The target was CelR, a LacI-family transcriptional regulator from Actinomycetes. The sequence used, possibly a single domain of the protein, was: MDVDNEAAAAGATRLLIERGRHNIATIAGPQDMPPGIDRVNGWRKAMAEAGLDDSMVEYGDFTHASGAKAMRRLLGSGRQVDGLFVANDQMAAGAYTVLQERGLRIPEDVAVVGFDDDSFAVSVDPQLTTVHHPIIDMGKKMAEILVNLIEGKDPDRVTQIPTSLVVRGSA

The site combined a largely hydrophobic helical surface with a more polar patch of loop and helix residues. The starting design was a 70-residue helical minibinder: SKKKIIRQLKKIEKTFEAGELTSEALQLFAWLIKKEQKNGMGKKIRKLIARVAKAFFKAYAKALKKEAAQ

The predicted pose of the binder on its target:
Amino acid sequence: MDVDNEAAAAGATRLLIERGRHNIATIAGPQDMPPGIDRVNGWRKAMAEAGLDDSMVEYGDFTHASGAKAMRRLLGSGRQVDGLFVANDQMAAGAYTVLQERGLRIPEDVAVVGFDDDSFAVSVDPQLTTVHHPIIDMGKKMAEILVNLIEGKDPDRVTQIPTSLVVRGSA
Amino acid sequence: SKKKIIRQLKKIEKTFEAGELTSEALQLFAWLIKKEQKNGMGKKIRKLIARVAKAFFKAYAKALKKEAAQ
């Protein structure tokens, strides 16, 4: 099972660029696992392609609280942020609380794009533009991997799980 | 490290025991299974993978039931 996190994160960042954002930050996930590593690499790839500054990076652990803390660090730097790619929707919801406490409007002041299309994406206002995973299909593939493992069969070759960008009010 | 992998597997188990299927948990679990198959990580890690697999099937069955009810 393989999701092309880098390509999806690059696509999400390109949406922010297409929306006219130039000061695009990211809240990255843990750097000891492929989703965390690959999503920040996708953001950086899109920024480099557009000739934009890629120095506004903060890190969380995929939790709501860590997203809020990372957003406080971004705003505390004094640098202007007009776009934000967040490596998952939980952290994006955390970032929302900080942006809104500071009186910053989403998307007007800061456009936000997340990742996962989980329940956090529709629980915030405005609802979150995010990368959609077909989670039931991913579960099916995991079940196949586990059954093959138990039966002593070779696992299937790496299968790319397609993703799509779901546009809502945040970007 | 072996301690980090155990911590990661326990976190994934906790997510699945709560009935949640998240993209991060599924991707990390698949990646850790692949690492164990390639490198061998010992009996303790193999047993923990089996525990996480049981939790996964419970969470997946719940997710399928929820989708069918819509």
């Amino acid at each position: 099972m393989d999701v092309d996190n880098e390509a999806a994160a690059a696509g999400a960042t390109r949406l922010l660029i297409e929306r006219g954002r130039h000061n695009i930050a990211t809240i990255a996930g843990p750097q000891d696992m492929p989703p965390g590593i690959d999503r920040v690499n996708g953001w950086r790839k899109a920024m480099a392609e557009a000739g934009l500054d890629d120095s506004m990076v903060e890190y969380g652990d995929f939790t709501h609280a860590s997203g809020a803390k990372a957003m406080r660090r971004l705003l505390g730097s004094g640098r202007q942020v007009d776009g934000l790619f967040v490596a998952n929707d939980q952290m994006a919801a955390g970032a929302y609380t900080v942006l809104q406490e500071r009186g910053l409007r989403i998307p007007e002041d800061v456009a936000v794009v997340g990742f996962d299309d989980d329940s956090f994406a529709v629980s915030v206002d405005p609802q979150l533009t995010t990368v959609h995973h077909p989670i039931i299909d991913m579960g099916k593939k995991m079940a196949e991997i586990l059954v093959n493992l138990i039966e002593g069969k070779d696992p299937d070759r790496v299968t790319q799980i397609p993703t799509s960008l779901v546009v809502r009010g945040s970007a | 490290s072996k301690k980090k992998i155990i911590r990661q597997l326990k976190k994934i188990e906790k997510t699945f025991e709560a009935g949640e299927l998240t993209s991060e948990a599924l991707q990390l679990f698949a990646w850790l299974i692949k690492k164990e198959q390639k490198n061998g990580m010992g009996k303790k890690i193999r047993k923990l993978i089996a525990r996480v697999a049981k939790a996964f099937f419970k969470a997946y069955a719940k997710a399928l039931k929820k989708e069918a009810a819509q």

On the target, the hydrophobic surface ran from I135 to L149 and included G139, M142, A143 and L146, while the polar patch included N5, R39, D116 and H133. The binder's second helix reached across both regions, and its third helix lay along the hydrophobic one. All structures and effects on binding described here came from computation, not experiment.

The first variant carried F57K, in the binder's third helix, where the phenylalanine had rested against target A143 and L146. Compared with the starting design, the computed effect on binding was flat. The lysine lost those contacts and only grazed target I150, which suggested that the ring had contributed little, perhaps because other binder residues also covered L146. The substitution was not kept.

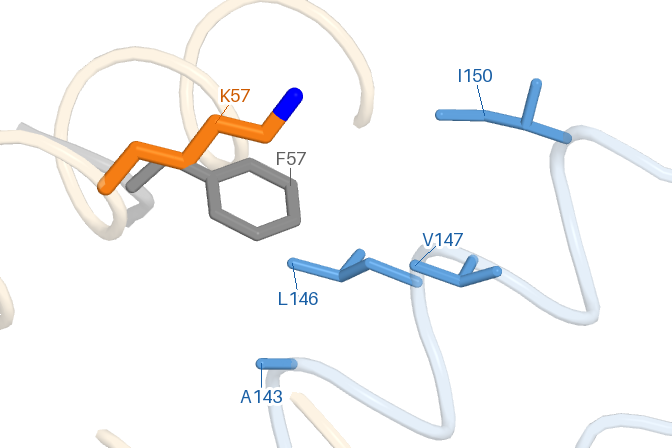
Binder substitution F57K near target A143, L146 and I150, with the old side chain in gray, the new one in orange and target residues in blue. Dashes in these pictures mark polar contacts in a single prediction; a bond that most other predictions lack is treated as absent in the text.

R7K exchanged one positive side chain for another in the binder's first helix, where the arginine had made no consistent contact with the target. Predicted affinity did not depart from that of the starting design. The lysine made no lasting contact either, so this conservative change probably went unfelt at the interface. R7 was retained.

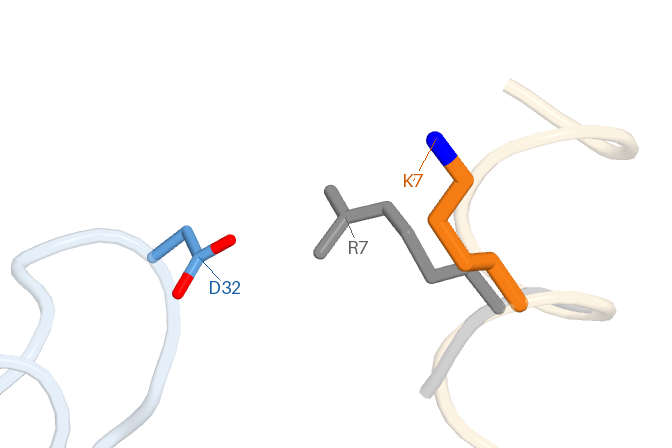
Binder substitution R7K, shown with target D32.

F56Y added a hydroxyl to a third-helix ring that had sat against target G139, M142, A143 and L146. The variant was predicted to bind about as well as the starting design. The tyrosine still lay on G139, M142 and L146 and formed hydrogen bonds to the backbone of G139 and A143, while binder F57 lost touch with A143. The new bonds may have done no more than repay the cost of taking a hydroxyl out of water. The starting design stayed in place.

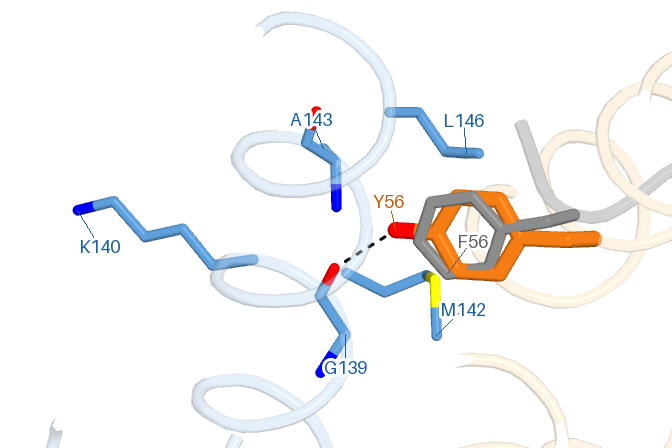
Binder substitution F56Y among target G139, M142, A143 and L146.

Q27E introduced a negative charge in the second helix, where the glutamine had touched target V3, P35 and M138 and hydrogen-bonded to N5. The modelled complex was far tighter than with the starting design. The glutamate preserved the contacts with V3, P35 and N5 and added a salt bridge to target R39, which was already paired with binder E24. Glutamate has nearly the shape of glutamine, so the gain probably came from adding a complementary charge with little disturbance to the fit. This became the best design so far, and Q27E was carried forward.

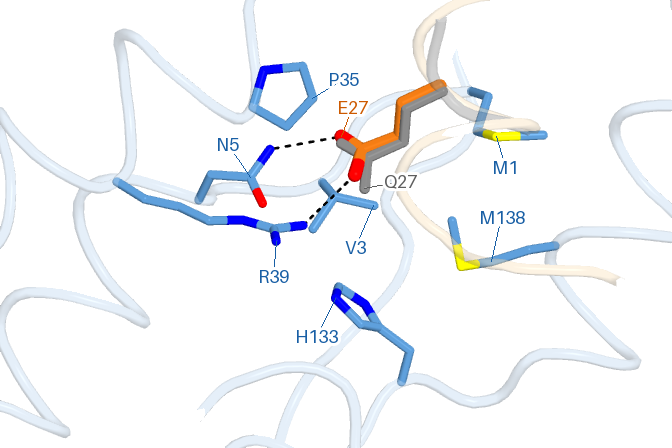
Binder substitution Q27E with target V3, N5, P35, R39 and M138.

On that background, F56P put proline in place of the ring that covered target G139, M142, A143 and L146. The computed outcome was strongly negative for binding relative to the best design so far. Proline reached only M142, and contacts shifted as far away as the second helix, where binder S23 left target M138 and binder L26 left target M1. The loss of the broad aromatic surface was a likely cause, possibly compounded by proline's tendency to distort helices. The variant was set aside.

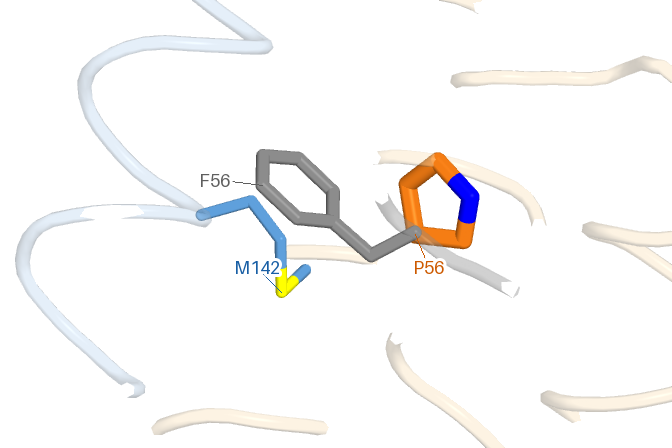
Binder substitution F56P beside target M142, with the old binder laid onto the new pose.

F56Y was then tried with Q27E present, again replacing the phenylalanine that lay on target G139, M142, A143 and L146. Predicted affinity declined from the best design so far. The tyrosine kept that packing and again hydrogen-bonded to the backbone of G139 and A143, but binder L26 lost its contact with target I135. The hydroxyl thus brought no predicted benefit in either background, although the contacts did not clearly explain why it was costly only here. F56 was retained.

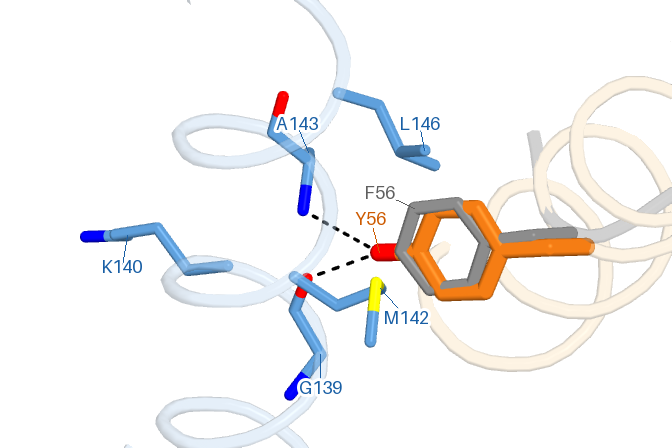
Binder substitution F56Y with target G139, K140, M142, A143 and L146.

F29S placed a small polar residue in the second helix, where the phenylalanine had leaned on target M142 and L146. This variant was predicted to be a worse binder than the best design so far. Serine touched M142 but no longer reached L146. Binder I33 also lost target I145, while binder M41 picked up target L149. Thinner coverage of the hydrophobic surface was the likely cost, and the substitution was dropped.

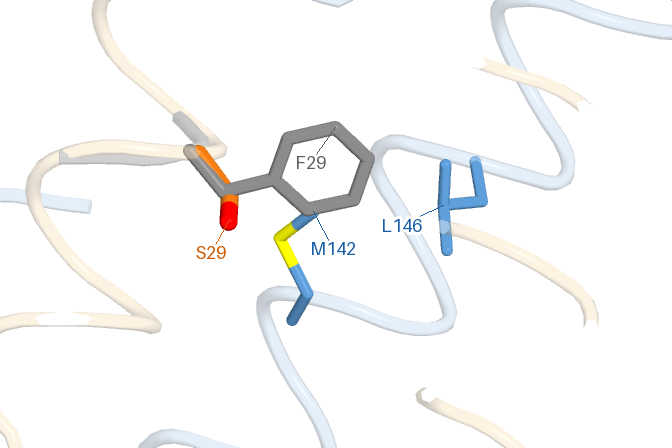
Binder substitution F29S next to target M142 and L146.

E24R reversed a charge in the second helix. The glutamate had touched target F62 and formed a salt bridge with R39, while lying close to the similarly charged D116. The complex was expected to be far looser than with the best design so far. The arginine kept only the contact with F62 and formed no salt bridge to D116, and binder S23 lost a hydrogen bond to target R39. Trading attraction to R39 for probable repulsion was the simplest explanation. E24 stayed.

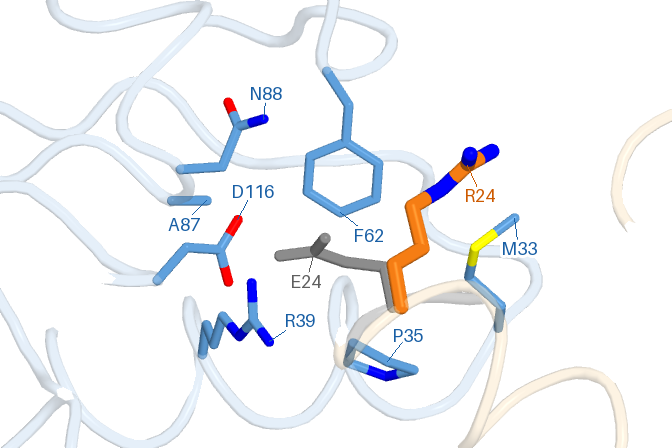
Binder substitution E24R with target P35, R39, F62, N88 and D116.

L64P changed a leucine late in the third helix that had rested on target I136. Against the best design so far, the computed effect on binding was strongly negative. Proline only brushed I136, and binder Y60 lost its hydrogen bond to the backbone of target K140. Because proline lacks the amide hydrogen that helical bonding requires, it may have unsettled this stretch of helix as well as weakening a hydrophobic contact. It was not adopted.

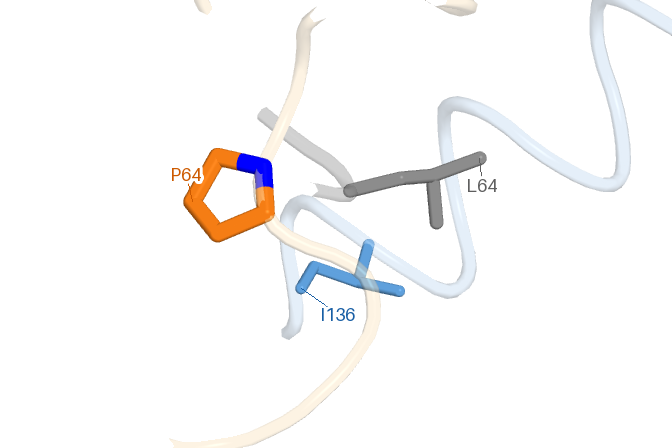
Binder substitution L64P beside target I136.

Y60L replaced a third-helix tyrosine that had lain against target G139 and K140 and hydrogen-bonded to the backbone of I136 and K140. Predicted affinity was about level with the best design so far. Leucine touched only G139, so the tyrosine's hydrogen bonds appeared dispensable, at least with a helix-friendly hydrophobic residue in its place. That also made the lost Y60 bond an unlikely sole cause of the L64P result. Y60 was kept.

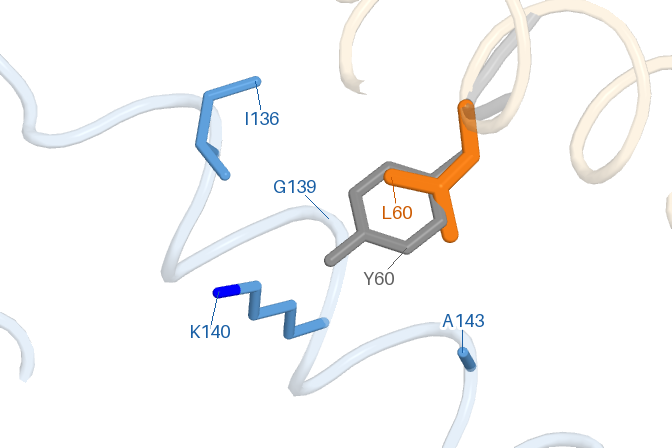
Binder substitution Y60L with target I136, G139 and K140.

F56I put a branched aliphatic side chain where the ring had spanned target G139, M142, A143 and L146. The variant was predicted to bind far more weakly than the best design so far. Isoleucine met only M142, and second-helix contacts rearranged, with binder S23 losing its hydrogen bond to target H133. Hydrophobicity alone seemed insufficient without the ring's reach and flat shape. The variant was discarded.

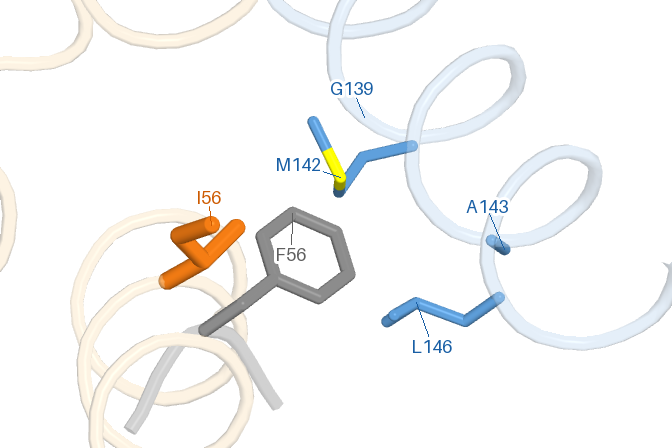
Binder substitution F56I among target G139, M142, A143 and L146.

S23Y enlarged a second-helix serine that had hydrogen-bonded to target R39, D116 and H133 and nestled against H133 and M138. The modelled complex was far looser than with the best design so far. The tyrosine bonded to the backbone of D116 and H133 and touched I135 and M138, but binder E24 lost its salt bridge to target R39 and binder E27 lost contact with target V3. The bulky ring probably disrupted the polar network around R39, at a cost its own contacts could not repay. S23 was retained.

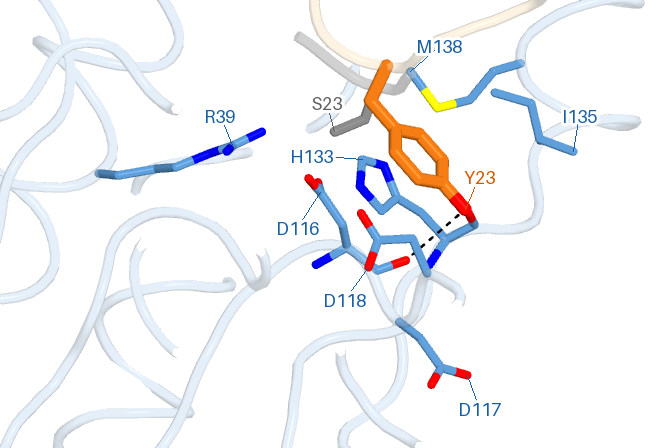
Binder substitution S23Y with target R39, D116, H133, I135 and M138.

F56M offered a long, flexible side chain in place of the ring on target G139, M142, A143 and L146. The computed result was a large loss in binding relative to the best design so far. Like proline and isoleucine, methionine contacted only M142, and binder L26 came away from target M1 and M142. The shared pattern suggested that an aromatic ring filled the space over the small G139 and A143 and helped seat the rest of the binder. F56 again stayed.

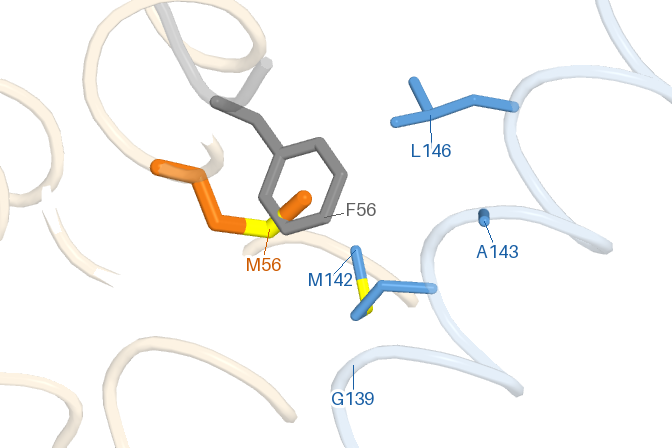
Binder substitution F56M near target G139, M142, A143 and L146.

L21F altered the loop just before the second helix, where the leucine had touched target I135. Predicted affinity improved over the best design so far. The phenylalanine held on to I135 and extended to G139. Elsewhere, binder E24 gained target P35 and binder I33 gained target P155, while binder Q37 lost target L149. The larger ring probably covered this end of the hydrophobic surface more fully. L21F joined Q27E in the best design so far.

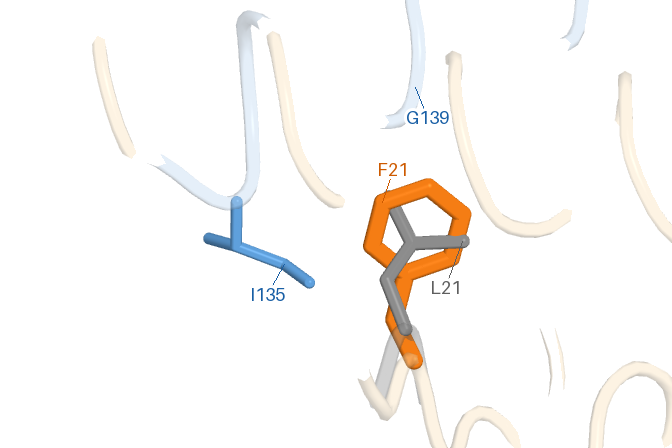
Binder substitution L21F beside target I135 and G139.

L28Q placed a polar amide in the second helix, where the leucine had rested on target M33. The complex was expected to be about as tight as with the best design so far. Glutamine maintained the M33 contact, and binder Q8 gained a hydrogen bond to target D32. The position apparently did not require a strictly hydrophobic residue, but the substitution was not carried forward.

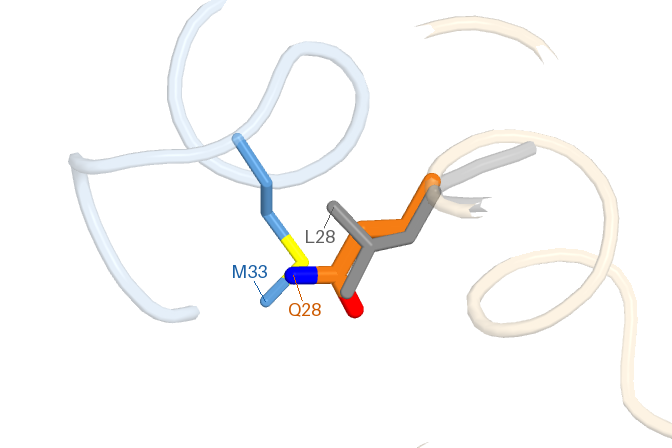
Binder substitution L28Q next to target M33.

The best design overall combined Q27E and L21F. It was predicted to bind far better than the starting design, with a confidently modelled interface, and its sequence was: SKKKIIRQLKKIEKTFEAGEFTSEALELFAWLIKKEQKNGMGKKIRKLIARVAKAFFKAYAKALKKEAAQ

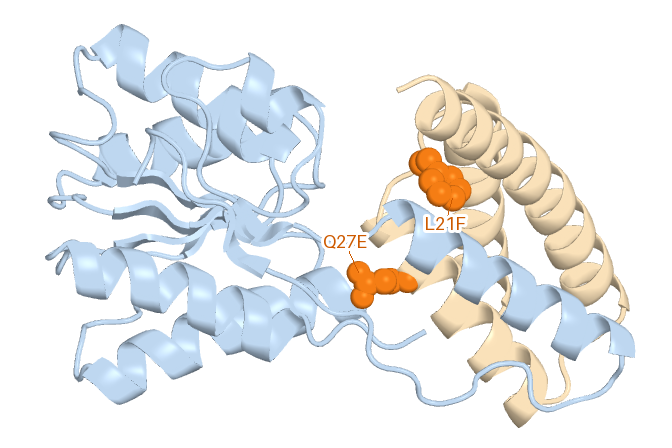
The whole final complex, with the target in pale blue, the binder in pale orange and the side chains changed by L21F and Q27E as orange spheres.

At the polar patch, the predictions favored glutamates at binder positions 24 and 27, both paired with target R39, and a small hydrogen-bonding serine at 23 beside target D116 and H133. Along the hydrophobic surface, they favored phenylalanine at binder 21 over target I135 and G139, at 29 over M142 and L146, and especially at 56 over G139, M142, A143 and L146, with leucine at 64 against I136. Binder positions 7, 28, 57 and 60 each tolerated the one replacement tried. The changes to avoid, by these predictions, were a positive charge at 24, a bulky ring at 23, a small polar residue at 29, proline in the third helix and a non-aromatic residue at 56, where even tyrosine was at best neutral.